Substitutions in a minibinder against a Bacillales Nudix hydrolase family protein

An arginine at the start of a target strand is the most distinctive residue of this site, engaging the starting binder through salt bridges, side-chain packing and a backbone hydrogen bond. The target is a Nudix hydrolase family protein from Bacillales, and the binder is a 76-residue miniprotein. All structures and outcomes here are computed, not measured.

Target sequence: MEFWQGASAVCVNDQRQLLMVKQGTPEEVKTWALPGGGKNKDETIEECCVREVWEETGYIARAIRELHVKHTQIEPFRVQVHYILIEIVGGNINIQDPDDLLSEWNG

Starting binder sequence: GKEIEVKFVPLKEILRAAKEYIKENSEDEDIFKLAEKALKMLEEIEEEEEEEEEEEEEEEELIIAIVIILAYFEFR

Predicted structure:
Amino acid sequence: MEFWQGASAVCVNDQRQLLMVKQGTPEEVKTWALPGGGKNKDETIEECCVREVWEETGYIARAIRELHVKHTQIEPFRVQVHYILIEIVGGNINIQDPDDLLSEWNG
Amino acid sequence: GKEIEVKFVPLKEILRAAKEYIKENSEDEDIFKLAEKALKMLEEIEEEEEEEEEEEEEEEELIIAIVIILAYFEFR
């Protein structure tokens, strides 16, 4: 059985609002979820969480502590998701899209 | 490209929506009771702030409850 490990970010502001993202291509059903994704080999789970927040929201975050870990299986994977409390320390100028910004320069 | 919408969503709205969805679509009584408890905790926390008092432990317990509820739906 293969192993998949990822992080989801938990950020609650002073107004008791939770940071969420709604994602999907036009062909997929879009869902609201916590920012997050799979861990790369060369990063920690906290680094993964911060990176995914930046990629998906444009916010620069600092990881505070782990709140919860979910263990499940979706064949062929054993799945482990870490829920990491974060705080926003900057950013949100835009969601980064390097292909849009750099496509003309590469051609 | 991928379309991404970013939003800060009130916890009260999340919990109300989760409670309604669980009521209509789930036989898991424990997760429903957790959603009800979380809503009560949030209401109590809001009342304490009006009375000039807050406890960090109550807020942490609420946040953990919300994470458990959201995790219940993830990878279903």

The binder's N-terminal strand pairs with the target strand from Leu18 to Lys22, while its third helix lies across target Val10, Val12, His68 and Tyr83. Each candidate is made from, and compared with, the parent sequence, meaning the best design so far. Substitutions are always in the binder, and target residues are identified as such.

Candidate 1 combines Phe8Pro, Glu49Lys and Glu60Asp. In the strand, Phe8 rests against target Asn13, Gln17, Leu19, Tyr59 and Ile88, while the helical Glu49 and Glu60 form salt bridges with target Arg16 and Arg65, respectively. The candidate ranks worse. Pro8 retains only target Gln17, Asp60 keeps its bridge, and Lys49 loses target Arg16, which binder Glu55 picks up. Lost aromatic packing, proline's poor fit in a strand and the charge reversal may all contribute.

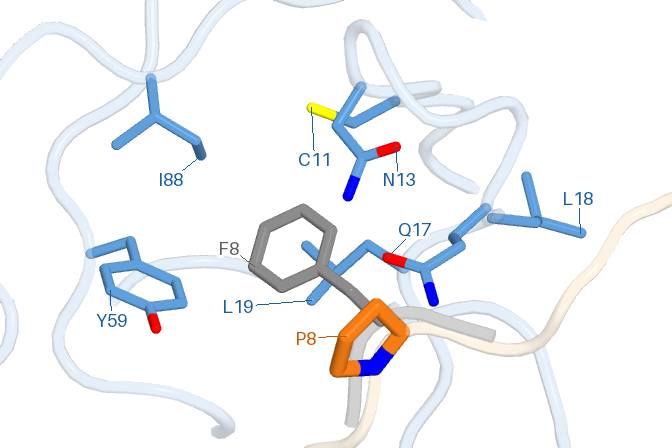
Phe8Pro beside target Asn13, Gln17, Leu19, Tyr59 and Ile88, with the old side chain gray, the new one orange and target residues blue. In every panel, a dashed line is a polar contact in that particular model; some don't hold up in repeat predictions, and the text doesn't count them.

Candidate 2 carries Lys7Ala and Phe75Leu. Lys7 pairs with the backbone of target Met20 and touches target Trp32, and Phe75, in the C-terminal loop, meets target Trp4, Ile74, Val79 and Val81. The pair is predicted to be tolerated, and the parent sequence stays. Ala7 preserves both interactions, whereas Leu75 reaches only target Ile74, suggesting that neither large side chain is essential.

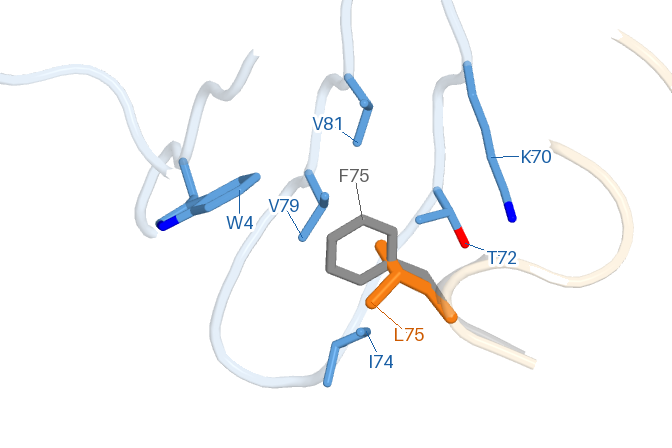
Phe75Leu with target Trp4, Ile74, Val79 and Val81.

Candidate 3 joins Lys2Tyr, at a loop residue that grazes target Gly24, with Phe75Ile, at the hydrophobic patch around target Trp4. It ranks about level and is not kept. Tyr2 lies against target Gln23 and Gly24, while Ile75 has no stable partner. Either both changes matter little, or a gain offsets a loss.

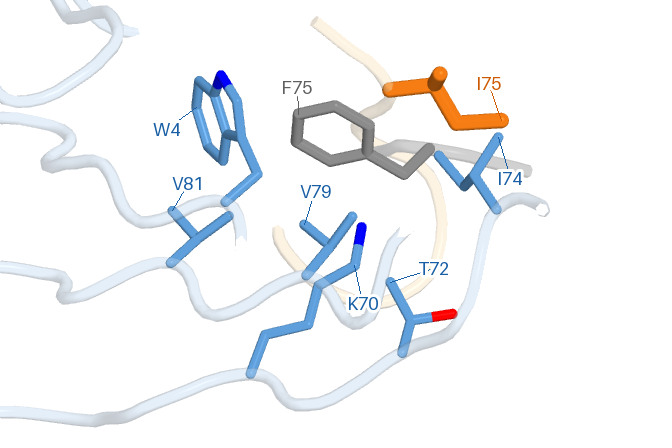
Phe75Ile with target Trp4, Ile74, Val79 and Val81.

Candidate 4 pairs Lys2Tyr with Glu3Val. The original loop residues only brush the target, Lys2 at its Gly24 and Glu3 at its Lys22 and Lys30. This candidate comes out ahead in the prediction and becomes the parent sequence. Tyr2 makes a backbone hydrogen bond with target Gly24 and touches target Thr25. Val3 settles against target Val21, Gln23 and Glu56, where binder Ile4 used to sit, and Ile4 now pairs with the backbone of target Lys22. The likely benefit is longer strand pairing, helped by an uncharged, strand-favoring valine next to an acidic target residue.

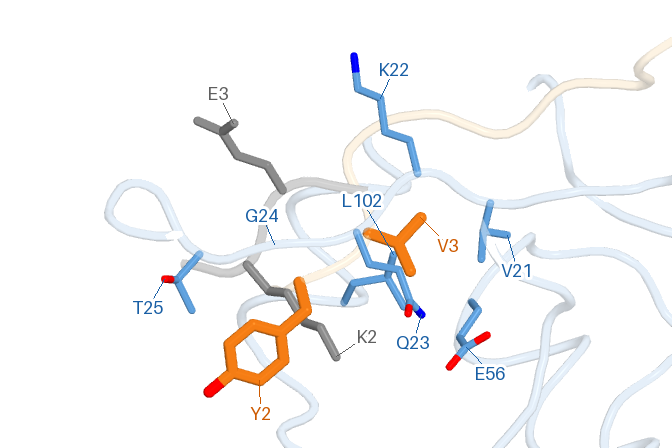
Glu3Val and Lys2Tyr near target Val21 to Thr25 and Glu56, with the old binder laid onto the new pose.

Candidate 5 introduces Val9Asn, Glu54Leu and Leu70Ile. Val9 pairs with the backbone of target Leu18 and touches target Met20, Glu54 lies in a loop without a steady partner, and Leu70 in the third helix meets target Leu34. The set is predicted to be advantageous, and all three are carried forward. Asn9 and Ile70 keep the earlier contacts and Leu54 merely skims target Arg16, so the contacts do not explain the gain.

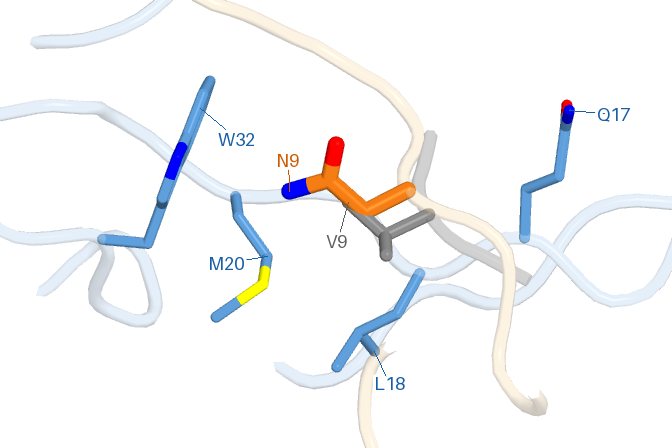
Val9Asn beside target Gln17, Leu18, Met20 and Trp32.

Candidate 6 contains Ile4Glu and Glu74Pro. Ile4 lies against target Lys22 and Lys30, and Glu74, just past the third helix, hydrogen-bonds to target Ser8, Lys70 and Tyr83. The candidate comes out behind in the prediction. Glu4 maintains the strand pairing, but Pro74 makes none of the former bonds, and neighboring Phe75 slips off target Trp4 and Ile74. Disruption of this C-terminal region is the more plausible cause.

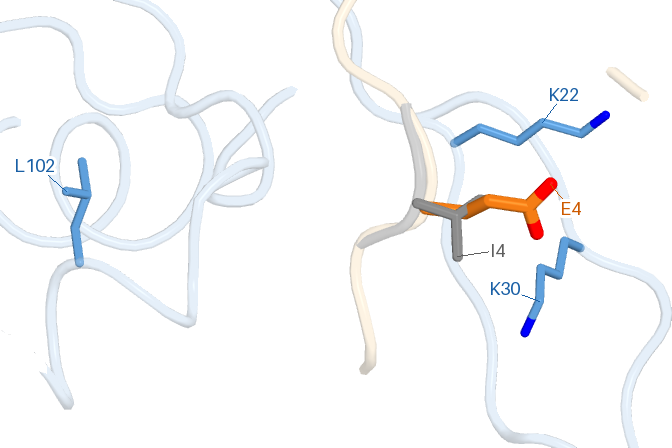
Ile4Glu with target Lys22, Lys30 and Leu102.

Candidate 7 brings together Tyr2Gln, Leu11Asp and Ala71Glu. Tyr2 bonds to the backbone of target Gly24, Leu11 in the first helix meets target Arg16 through packing and a backbone bond, and Ala71 sits against target Lys70 and Tyr83. It ranks far worse. No reliable bound arrangement emerges, so new contacts cannot be assigned, although placing carboxylates at two packed nonpolar positions may be costly.

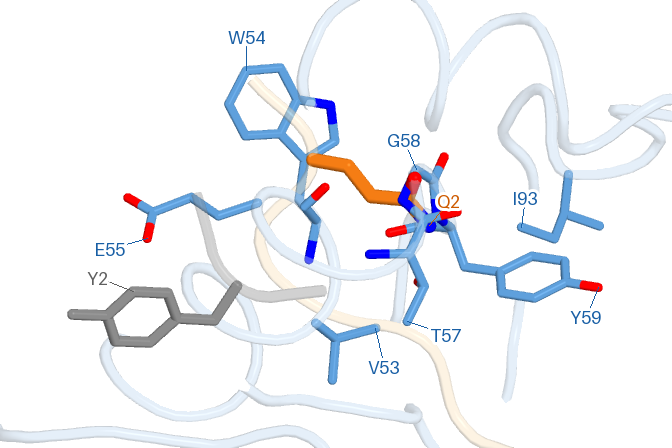
Tyr2Gln laid onto the earlier design's pose, with target Trp54, Glu55, Thr57 and Tyr59.

Candidate 8 combines Asn9Met, Leu11Phe and Glu74Pro. Asn9 contacts target Leu18 and Met20, Leu11 contacts target Arg16, and Glu74 bonds to target Ser8, Lys70 and Tyr83. The ranking is essentially unchanged, so the parent sequence stands. Met9 extends to target Trp32, and Phe11 spreads over target Val12, Arg16, Gln17 and Leu18, while Pro74 again disengages. Added hydrophobic packing may be compensating for the lost hydrogen bonds.

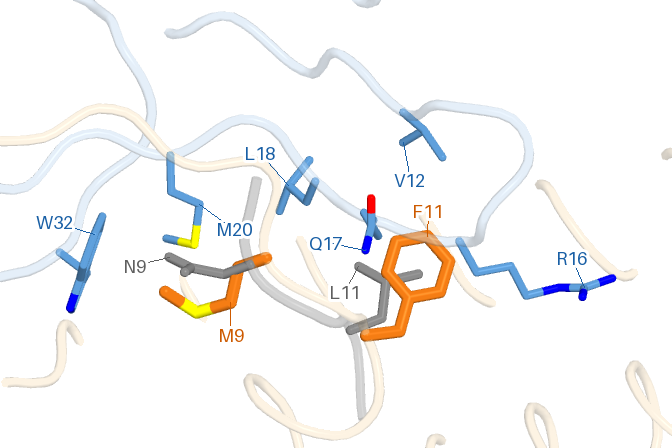
Asn9Met and Leu11Phe with target Val12, Arg16, Leu18, Met20 and Trp32.

Candidate 9 carries Lys7Leu, at the strand contact with target Met20 and Trp32, and Leu11Glu, at the contact with target Arg16. The pair is predicted to be severely damaging. The binder cannot be placed with confidence. Position 7 accepts alanine in candidate 2, and candidate 7 also has an acid at position 11, so suspicion falls on Glu11. Despite the nearby arginine, target Val12 and Leu18 probably make this spot too hydrophobic for a charge.

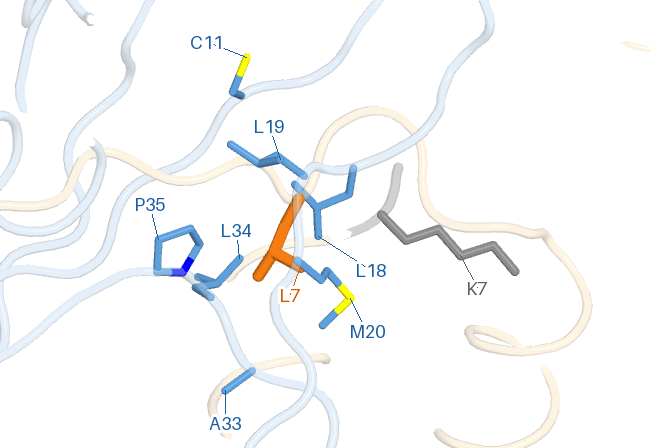
Lys7Leu laid onto the earlier design's pose, with target Leu18, Leu19, Met20 and Leu34.

Candidate 10 makes Leu42Met in the second helix and Leu54Ile in the following loop, where both leucines lightly touch target Arg16. It comes out even in the prediction and is not retained. Met42 rests more fully on the arginine and Ile54 remains marginal, consistent with conservative changes at the rim of the interface.

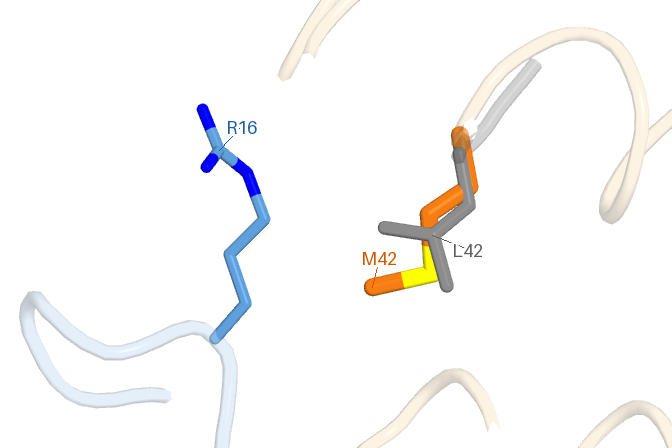
Leu42Met beside target Arg16.

Candidate 11 introduces Glu5Arg and Phe75Tyr. Glu5 pairs with the backbone of target Lys22 and lies on target Trp32, while Phe75 covers target Trp4, Ile74, Val79 and Val81. Ranking neither better nor worse, it leaves the parent sequence in place. Arg5 keeps the same contacts despite the reversed charge, probably because they rely on the backbone and the side chain's aliphatic stem. Tyr75 retains target Trp4 and Val81.

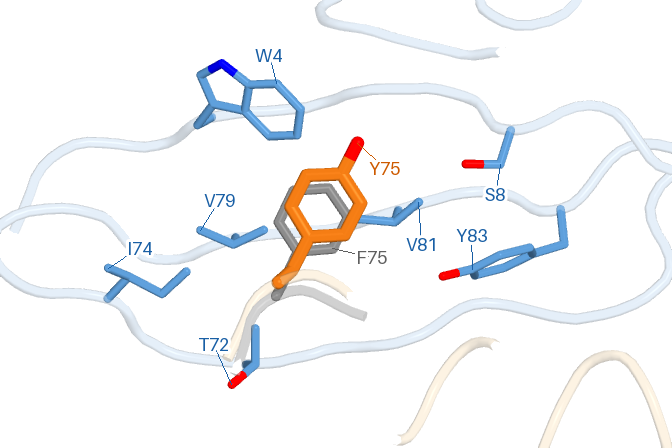
Phe75Tyr with target Trp4, Ile74, Val79, Val81 and Tyr83.

Candidate 12 has Gly1Asn at the N-terminus and Glu13Thr in the first helix, neither at a position in steady contact with the target. It ranks better, and both substitutions enter the parent sequence. Asn1 only grazes target Gln23 and Thr13 has no stable partner, leaving the improvement unexplained by contacts.

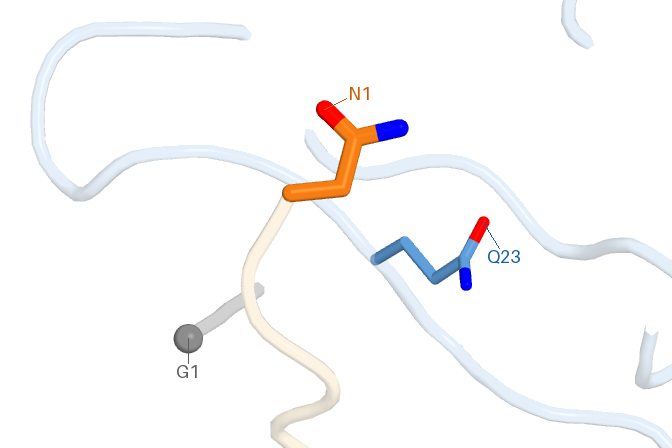
Gly1Asn near target Gln23, with the old binder laid onto the new pose.

Candidate 13 contains Leu11Ile, Glu60Ala and Ala71Glu. Leu11 meets target Arg16, Glu60 bridges to target Arg65, and Ala71 fits against target Lys70 and Tyr83. The prediction puts it far behind. Ile11 actually broadens its packing, and Glu71 gains a salt bridge to target Lys70 and a hydrogen bond to target Tyr83. However, the third helix loses the salt bridges from positions 59 and 60, along with packing from Val67 to target His68 and from Ile70 to target Leu34. A larger residue at 71, the missing acid at 60, or both may unseat this helix.

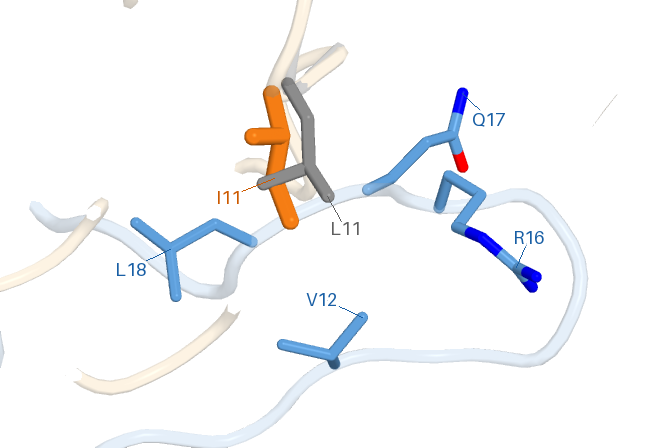
Leu11Ile with target Val12, Arg16, Gln17 and Leu18.

Candidate 14 pairs Val6Thr with Pro10Gln in the strand. Val6 rests on target Thr57 and Ile95, and Pro10 brushes target Arg16 and Gln17. The candidate ranks much worse, and no dependable complex is predicted. Threonine may bring a hydroxyl into a nonpolar contact, or the proline may be needed to shape the junction with the first helix.

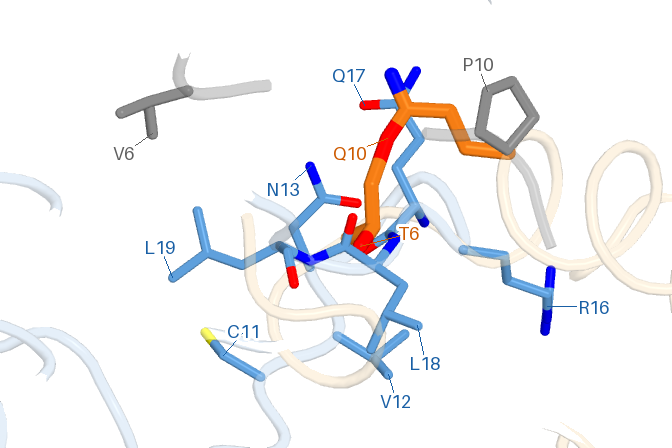
Val6Thr and Pro10Gln laid onto the earlier design's pose, with target Cys11, Asn13, Arg16, Gln17 and Leu19.

Candidate 15 combines Ile4Glu, Asn9Met and Leu11Phe. Ile4 contacts target Lys22 and Lys30, Asn9 target Leu18 and Met20, and Leu11 target Arg16. Together they are predicted to be advantageous and are carried forward. The backbone bonds persist, while Glu4 adds a salt bridge to target Lys22, Met9 reaches target Trp32, and Phe11 adds target Val12, Gln17 and Leu18. Each substitution appears alongside Glu74Pro in candidate 6 or 8, which suggests that the proline masks a benefit there, although none of the three is tested alone.

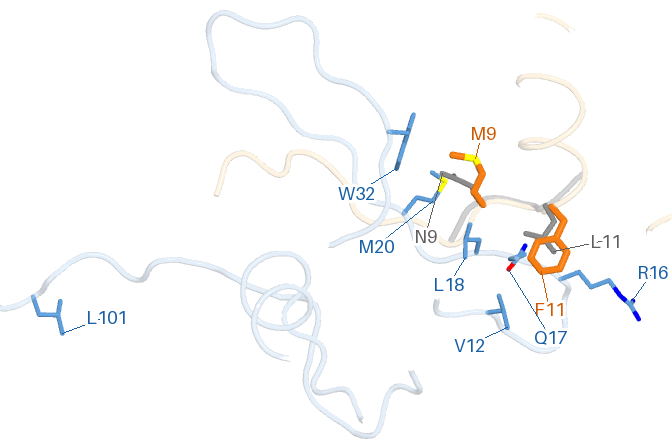
Asn9Met and Leu11Phe among target Val12, Arg16, Gln17, Leu18, Met20 and Trp32.

Candidate 16 carries Met9Tyr, Phe11Ser and Val67Trp. Met9 lies on target Met20 and Trp32, Phe11 covers the patch around target Val12 and Leu18, and Val67 faces target Val10, His68 and Tyr83. It comes out far behind in the prediction, with the binder's placement uncertain. Serine probably forfeits the packing at position 11, and the bulkier residues at 9 and 67 may crowd the interface.

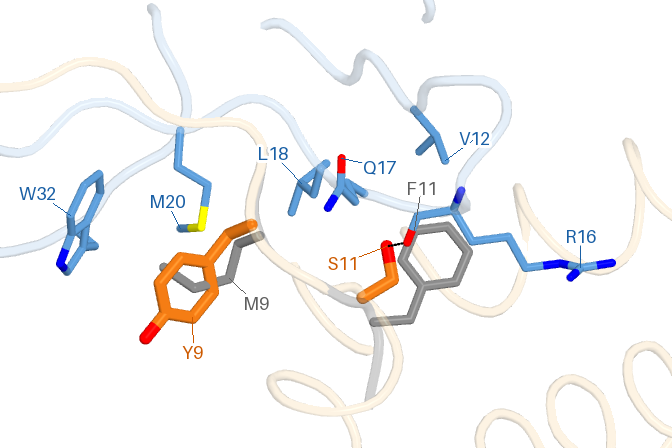
Met9Tyr and Phe11Ser with target Val12, Arg16, Leu18, Met20 and Trp32.

Candidate 17 introduces Val3Lys, Phe11Tyr and Glu74Met. Val3 touches target Val21, Gln23 and Glu56, Phe11 covers target Val12 and Arg16 to Leu18, and Glu74 bonds to target Leu34, Lys70 and Tyr83. The combination ranks worse. Tyr11 keeps the phenylalanine's contacts, but Lys3 disengages, Met74 makes only glancing contact, and binder Asn1 and Tyr2 lose their hydrogen bonds to the target. Loosening at both ends of the binder is the likely explanation.

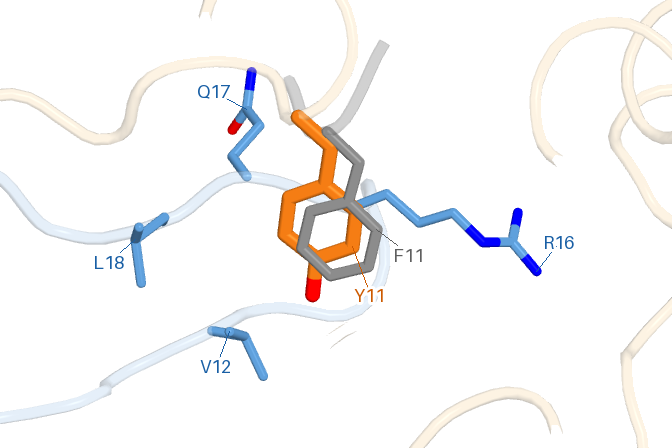
Phe11Tyr with target Val12, Arg16, Gln17 and Leu18.

The best design overall is candidate 15, which ranks far better than the start and has a confidently predicted interface. It carries Gly1Asn, Lys2Tyr, Glu3Val, Ile4Glu, Val9Met, Leu11Phe, Glu13Thr, Glu54Leu and Leu70Ile.

Final binder sequence: NYVEEVKFMPFKTILRAAKEYIKENSEDEDIFKLAEKALKMLEEIEEEEEEEELEEEEEEELIIAIVIIIAYFEFR

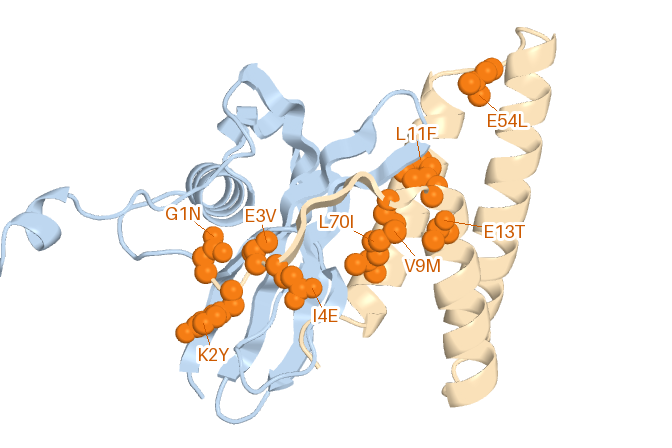
The whole final complex, with the target pale blue, the binder pale orange and side chains that differ from the start as orange spheres.

Against this target, the predictions favor a binder whose backbone pairs along the stretch from target Arg16 to Gly24. The preferred side chains there are tyrosine at binder position 2, valine at 3 and 6, glutamate at 4 facing target Lys22, phenylalanine at 8, methionine at 9, proline at 10 and a large hydrophobic residue such as phenylalanine at 11. Elsewhere they favor acids at 49, 59 and 60 facing target Arg16 and Arg65, compact nonpolar residues at 67 and 71, and a hydrogen-bonding glutamate at 74. Positions 5 and 75 appear permissive.

The changes to avoid, all inferred from candidates with several substitutions, are acidic or small polar residues at 11, proline at 8 or 74, a charge at 3, polar replacements at 6 and 10, added bulk at 67 or 71, and loss of the acids at 49, 60 or 74.